# A minibinder against a DUF2505 domain-containing protein

The binder covers a mostly hydrophobic surface of its target, a DUF2505 domain-containing protein from Actinomycetes. One helical stretch of this surface presents phenylalanines and a serine, while a neighbouring loop and helix present leucines, a proline, an isoleucine and a lysine. The 90-residue binder meets them with its second and third helices.

Target sequence: MMWGMRFRHELHYDAAPAAVFEMLADAAFREAACAAQDVISAEVTLERDGNGFTLSVDQEQRTDDLPSFARTFAGASTRAIQRETWTDTTGGTLQIDTPGKPSTLKGTITLRPEGSGTVEIVELEIKVKLPLIGGKLEHLLADKVTAGMDAEHGVGVEYLAGR

Starting binder: SSEELRARVKELIAEIKQLMAEYKAGNKEERKELVKQLVERVDELTDVGDEALEAAKDDPEVYKEVDELLDNIYSEIVIFNNNYILPELQ

Predicted structure:
Amino acid sequence: MMWGMRFRHELHYDAAPAAVFEMLADAAFREAACAAQDVISAEVTLERDGNGFTLSVDQEQRTDDLPSFARTFAGASTRAIQRETWTDTTGGTLQIDTPGKPSTLKGTITLRPEGSGTVEIVELEIKVKLPLIGGKLEHLLADKVTAGMDAEHGVGVEYLAGR
Amino acid sequence: SSEELRARVKELIAEIKQLMAEYKAGNKEERKELVKQLVERVDELTDVGDEALEAAKDDPEVYKEVDELLDNIYSEIVIFNNNYILPELQ
Repeated sequence: MMWGMRFRHELHYDAAPAAVFEMLADAAFREAACAAQDVISAEVTLERDGNGFTLSVDQEQRTDDLPSFARTFAGASTRAIQRETWTDTTGGTLQIDTPGKPSTLKGTITLRPEGSGTVEIVELEIKVKLPLIGGKLEHLLADKVTAGMDAEHGVGVEYLAGR
Repeated sequence: SSEELRARVKELIAEIKQLMAEYKAGNKEERKELVKQLVERVDELTDVGDEALEAAKDDPEVYKEVDELLDNIYSEIVIFNNNYILPELQ
């Protein structure tokens, strides 16, 4: 029996939650975040719906910076489909699928006030359904997710400062 | 020490390779027990391997040696999963 890995990462912004929400609900921001991650290609689809939005980011990711064993698992490139569903401005669900790979990432995004700013809290369960080495791959995925979120954070700081 | 950690890494690699060979030759009941042993050895290898890399972080030649040993066995385990473990689970 294989257990998934629990993941938590916090991103801190010097902007009010409403401004951070509007940034996350802006397709242009999402496109810039993808570009900052140096992906092969990305297709962003975002639709406002009631007080929230839905997001789909269908991207092809490079694997040439991974250790050799991880490239054996991942292949020459990896398709990742990120889906978010926000029913209000305080948070939503997050899922990242990798078609053809035995890995799933699933969880939540929450925005909370922090003084005059905002903390964005991302919590995921990361599962790689491979016996023996799944745990090592889960940690590698967690590192990659953290790096991508930190790159997105950098874009977000500039986005919010330019407003 | 770095030398002791590298020696343990090599011991674990040899044990894992032996267990994988026994799995390939084994029947259904033998394979169930061998998977448990493989899980234990691979779990230890990842822990000891990370410690070995940390211990060698300031010695690039040793770091590269350990990194290559680990990458080779991890790749072999991925291939083993694909060719032997995953089909058995289907």

All structures and binding outcomes here are computer predictions, not measurements. Each round modifies the parent sequence, meaning the best design up to that point. Target residues are labelled as such, and all others belong to the binder.

## 1. p.Thr46Asp

With p.Thr46Asp present, the binder's hold is predicted to loosen. Thr46, in helix 2, rests against target Lys136, and aspartate turns that contact into a salt bridge. Val78 also gains contact with target Ile133. These gains do not explain the loss, though stripping water from a carboxylate may cost more than the bridge returns. Thr46 stays.

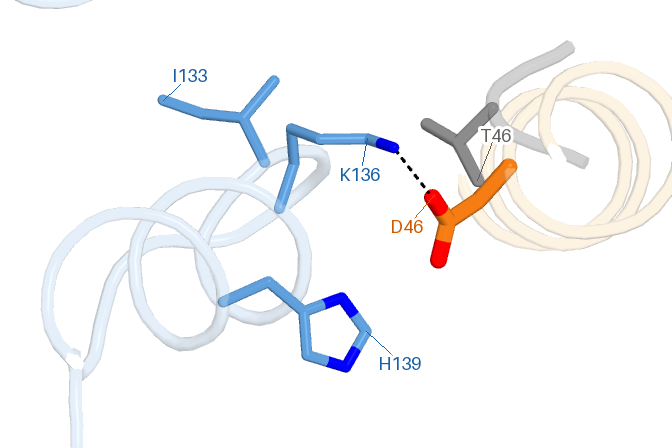
Close-up of p.Thr46Asp, with the old side chain gray, the new one orange, and target Ile133, Lys136 and His139 blue. Each close-up shows one of several predicted models, with close polar atoms joined by dashes; the text follows the consensus of the predictions, so the two can differ.

## 2. p.Phe80Trp

The predicted outcome of p.Phe80Trp is poorer engagement of the target. Phe80, in helix 3, lies against target Leu132, whereas the tryptophan variant cannot be placed reliably. The larger ring may not fit beside that leucine, and the replacement is dropped.

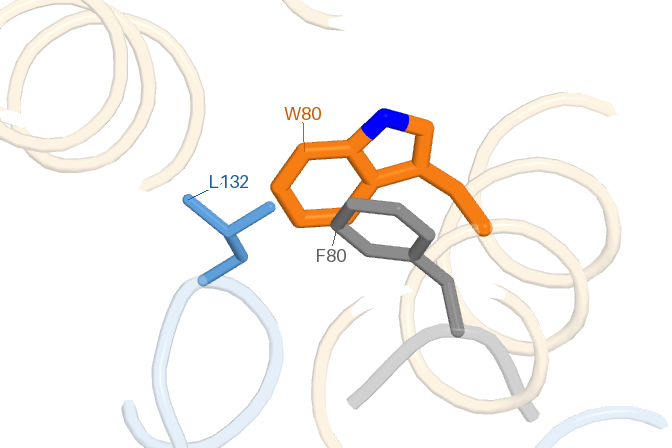
The p.Phe80Trp site with target Leu132.

## 3. p.Asp50Leu

The computed effect of p.Asp50Leu is to reduce engagement relative to the parent sequence. Asp50, in helix 2, forms a salt bridge with target Lys136. Leucine cannot pair with a charge, which may account for the loss, although the variant's position on the target is uncertain. Asp50 is kept.

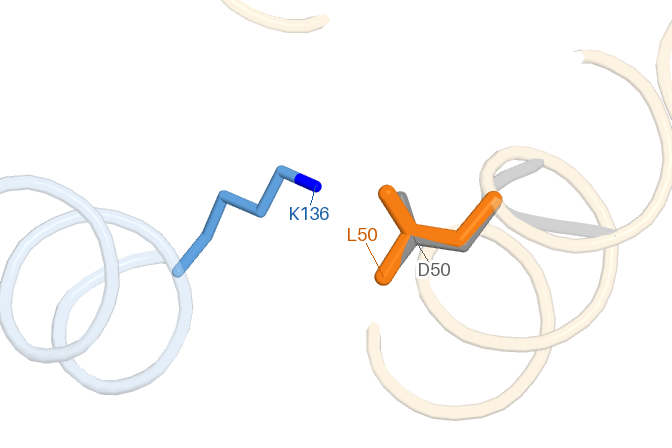
The p.Asp50Leu variant laid onto the earlier design's pose, with target Lys136.

## 4. p.Thr46Tyr

Judged against the parent sequence, the p.Thr46Tyr variant has a looser predicted hold. A bulky ring replaces the small threonine beside target Lys136, and no dependable binding arrangement emerges. Together with round 1, this suggests that the position suits a compact, uncharged side chain. The parent sequence is unchanged.

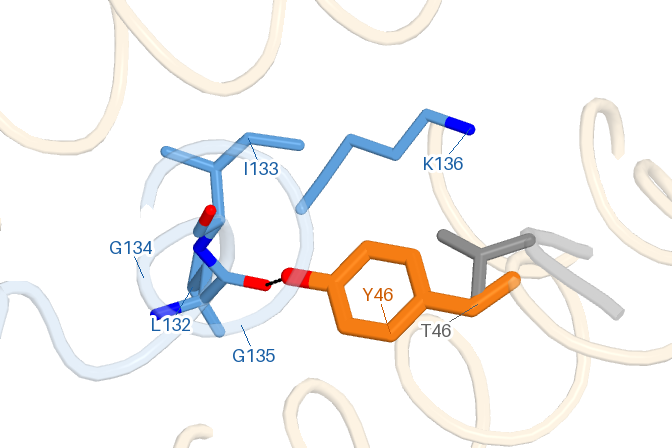
The p.Thr46Tyr site with target residues Leu132 through Lys136.

## 5. p.Asp71Gly

With p.Asp71Gly in place, the hold is expected to stay about the same. Asp71, in helix 3, hydrogen-bonds to target Ser68 and to the backbone of target Ser68 and Phe69, while glycine only grazes target Thr72. The binder shifts and loses the Asp50 salt bridge, but Thr46 now hydrogen-bonds to target Lys136 and touches target Phe69, which may compensate. The replacement is not adopted.

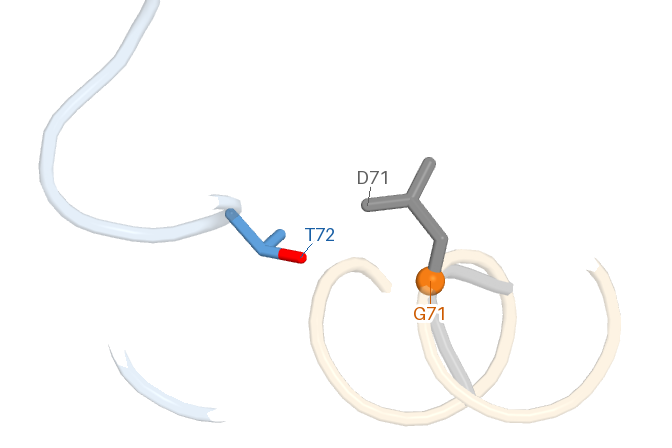
The p.Asp71Gly site with target Thr72, the old binder laid onto the new pose.

## 6. p.Tyr74Phe

The modelled outcome of p.Tyr74Phe is essentially no change in engagement. Tyr74, in helix 3, sits against target Phe69, Ile133 and Lys136. Phenylalanine keeps the hydrophobic partners and exchanges the lysine for target Ser68, suggesting that the hydroxyl is dispensable while the ring remains. The parent sequence keeps tyrosine.

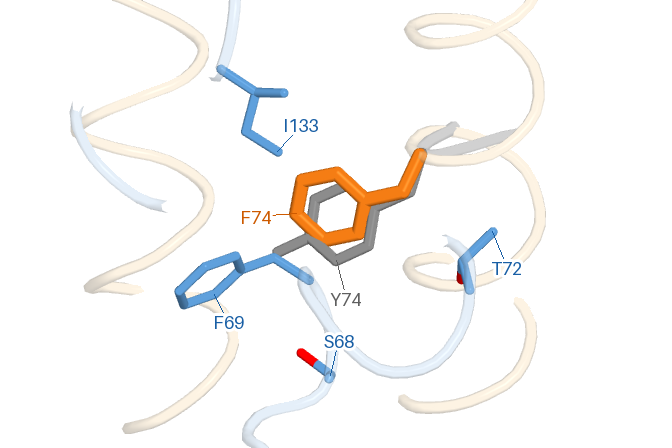
The p.Tyr74Phe site with target Ser68, Phe69, Thr72 and Ile133, the old binder overlaid on the new pose.

## 7. p.Ser75Asp

The p.Ser75Asp replacement leaves predicted engagement comparable to that of the parent sequence. Ser75, in helix 3, touches target Phe69 and hydrogen-bonds to its backbone, whereas aspartate merely brushes target Thr72. The binder moves, Asp47 takes over from Asp50 opposite target Lys136, and Val42 reaches target Ile133. Gains and losses appear to balance, and Ser75 stays.

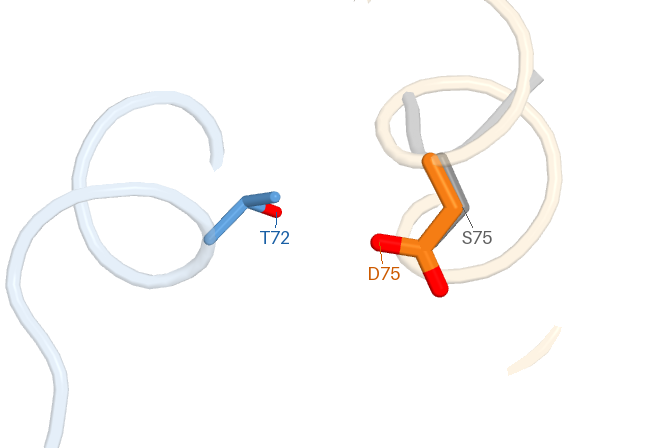
The p.Ser75Asp site with target Thr72, the old binder laid onto the new pose.

## 8. p.Thr46Val/p.Val78Leu

Compared with the parent sequence, the p.Thr46Val/p.Val78Leu variant has a firmer predicted hold. Val46 is about the size of threonine but nonpolar, and it adds target Phe69 to the contact with target Lys136. In helix 3, the longer Leu78 keeps target Phe73 and trades target Thr72 for target Leu130. The binder shifts, and the salt bridge passes from Asp50 to Asp47.

Better hydrophobic packing is a plausible cause, but neither replacement is tested alone. Both enter the parent sequence.

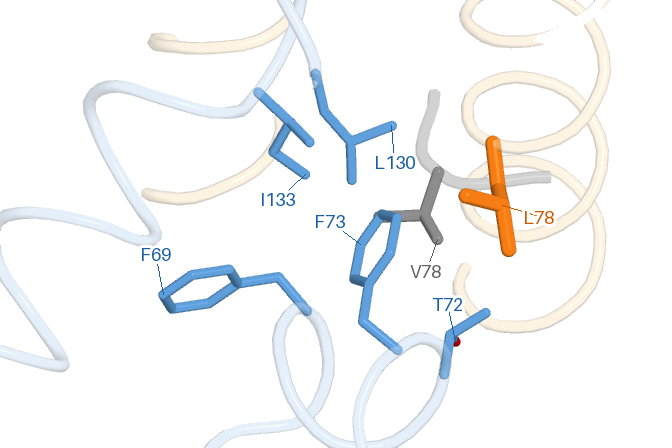
The p.Val78Leu site with target Phe69, Thr72, Phe73, Leu130 and Ile133.

## 9. p.Val39Gln

Provided p.Val39Gln is present, the hold is predicted to tighten. Val39, in helix 2, touches target Leu132. Glutamine preserves that contact and adds a hydrogen bond to the same residue's backbone, which probably helps anchor the target loop. Meanwhile, Asn81 moves its backbone hydrogen bond from target Leu132 to target Pro131. Gln39 is carried forward.

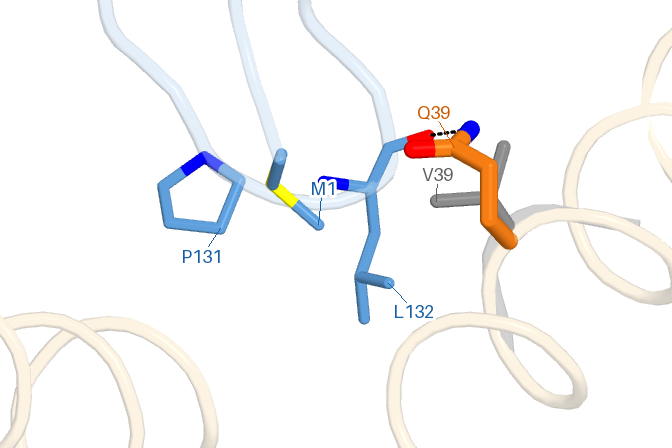
The p.Val39Gln site with target Met1, Pro131 and Leu132.

## 10. p.Leu89His

The computed outcome of p.Leu89His is a loss of engagement. Leu89, in the binder's terminal loop, only skims target Trp3, and histidine finds no lasting partner. Tyr74 also loses contact with target Ser68. Such small changes do not clearly explain the result. Leu89 is retained.

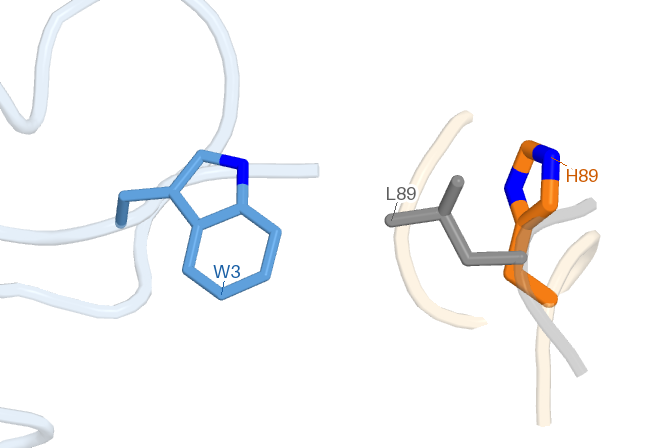
The p.Leu89His site with target Trp3.

## 11. p.Tyr74Gly/p.Leu86Lys

Together, p.Tyr74Gly/p.Leu86Lys reduce predicted engagement far below that of the parent sequence. There, Tyr74 lies against target Ser68, Phe69 and Thr72, while glycine hardly reaches the threonine. Further along helix 3, Leu86 rests on target Pro131, a contact that lysine nearly abandons. Losing the ring probably leaves a gap, and a charge is a poor match for proline, but the effects cannot be separated. Both replacements are discarded.

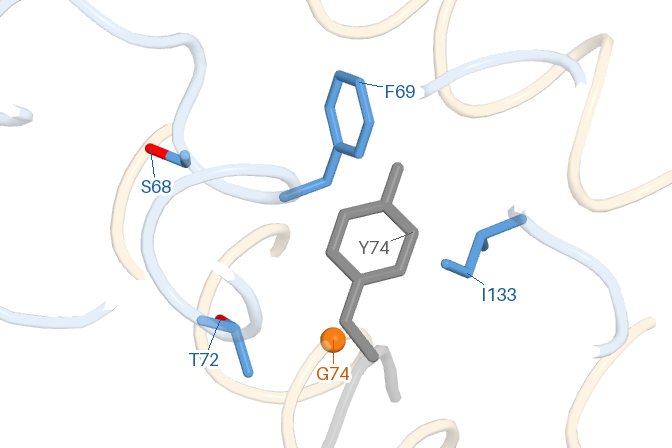
The p.Tyr74Gly site with target Ser68, Phe69, Thr72 and Ile133.

## 12. p.Val42Ala

Judged against the parent sequence, the p.Val42Ala variant's modelled hold is neither firmer nor looser. Alanine at this helix 2 position still touches target Leu132, so valine's extra bulk seems unnecessary. As the binder shifts, the salt bridge returns from Asp47 to Asp50, and Val46 leaves target Phe69. Val42 stays.

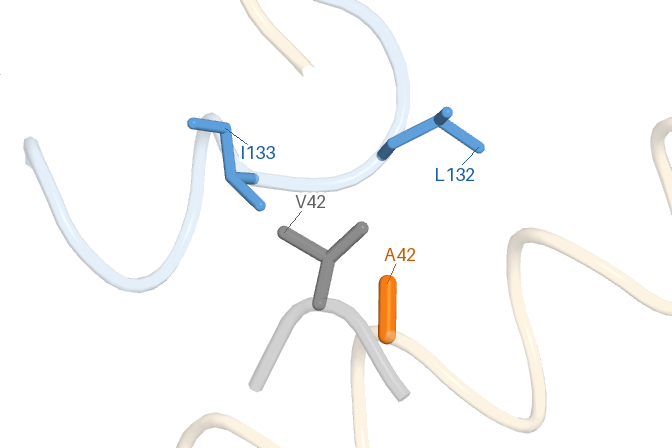
The p.Val42Ala site with target Leu132 and Ile133.

## 13. p.Asn81Ala

With p.Asn81Ala present, the hold is expected to tighten. Asn81, in helix 3, touches target Pro131 and hydrogen-bonds to its backbone, while alanine keeps only the packing. The binder resettles, with Asp71 regaining a backbone hydrogen bond to target Phe69 and Asp50 replacing Asp47 opposite target Lys136. A methyl group may suit this nonpolar loop better than an amide that must shed water. Ala81 joins the parent sequence.

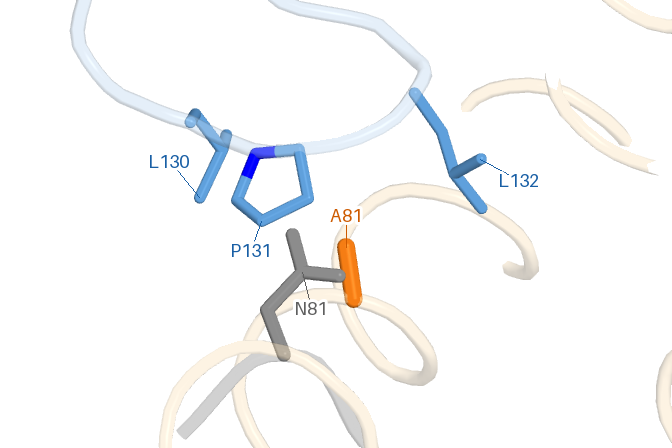
The p.Asn81Ala site with target Leu130, Pro131 and Leu132.

## 14. p.Leu38Ala/p.Gln39Ile

The predicted outcome of p.Leu38Ala/p.Gln39Ile is weaker engagement. Both helix 2 positions face target Leu132. Ala38 gives up most of leucine's contact, and Ile39 still packs there but cannot make glutamine's hydrogen bond. Either loss could be responsible, and neither replacement is kept.

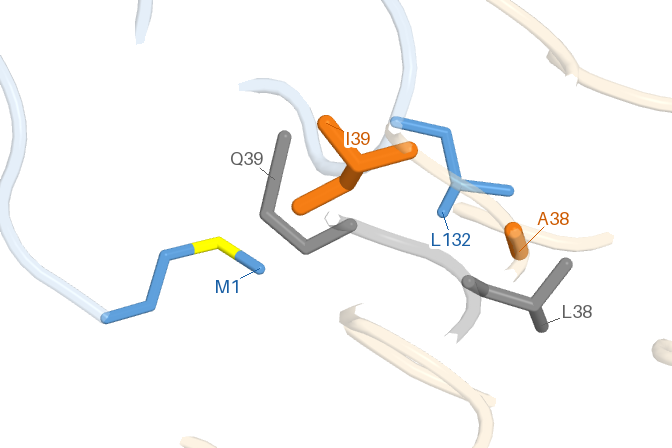
The p.Leu38Ala/p.Gln39Ile sites with target Met1 and Leu132.

## 15. p.Val35Lys/p.Gln39Gly

The modelled effect of p.Val35Lys/p.Gln39Gly is reduced engagement relative to the parent sequence. Val35, in helix 2, lightly brushes target Met1 and Leu132, and lysine brushes only the latter. Gly39 loses the hydrogen bond and most of the packing with target Leu132. That looks the likelier cause, though the new charge may contribute. The parent sequence stands.

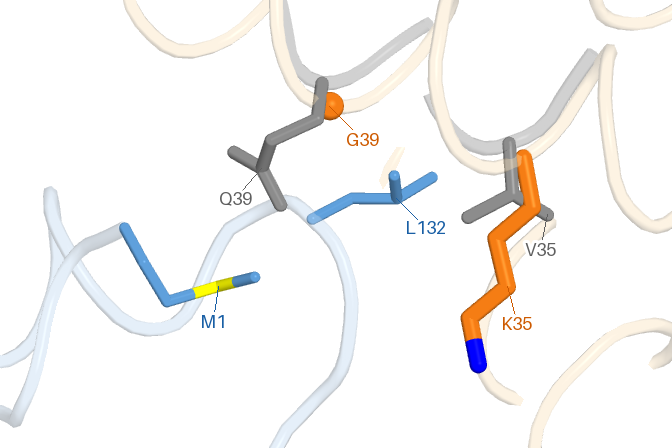
The p.Val35Lys/p.Gln39Gly sites with target Met1 and Leu132.

## The resulting design

The best design overall carries p.Val39Gln/p.Thr46Val/p.Val78Leu/p.Asn81Ala. Its predicted binding is far better than the starting binder's, and its interface is modelled with confidence.

Final binder: SSEELRARVKELIAEIKQLMAEYKAGNKEERKELVKQLQERVDELVDVGDEALEAAKDDPEVYKEVDELLDNIYSEILIFANNYILPELQ

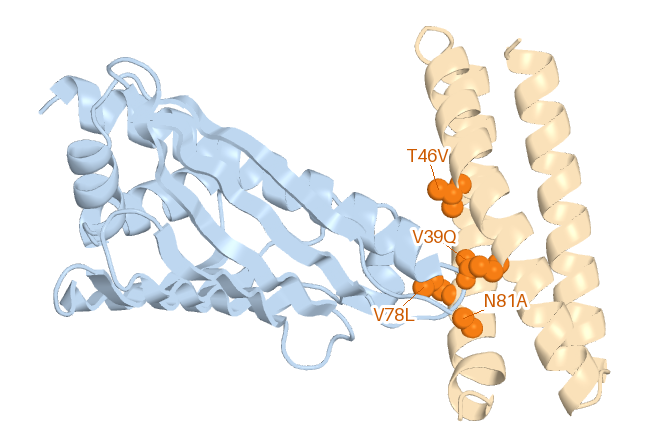
The whole final complex, with the target pale blue, the binder pale orange and side chains that differ from the start as orange spheres.

## What this target wants

The predictions favor hydrophobic cover over the target's loop and the adjoining helices. Binder Leu38, Val42, Ile77, Phe80 and Ile85 surround target Leu132, while Gln39 hydrogen-bonds to its backbone. Against target Pro131, alanine at binder position 81 is preferred to asparagine, with Leu86 alongside. Position 74 accepts either tyrosine or phenylalanine against target Phe69. Leu78 spans target Phe73, Leu130 and Ile133, and is favored in combination with the compact, nonpolar Val46.

Each improved design also offers target Lys136 an aspartate, from binder position 47 or 50. The hydrogen bonds of Asp71 and Ser75 appear more negotiable, at least in the starting binder.

The predictions disfavor aspartate or tyrosine at 46, leucine at 50, tryptophan at 80 and histidine at 89. They also disfavor the paired replacements that remove Gln39 and, most strongly, losing the ring at 74 together with placing a lysine at 86.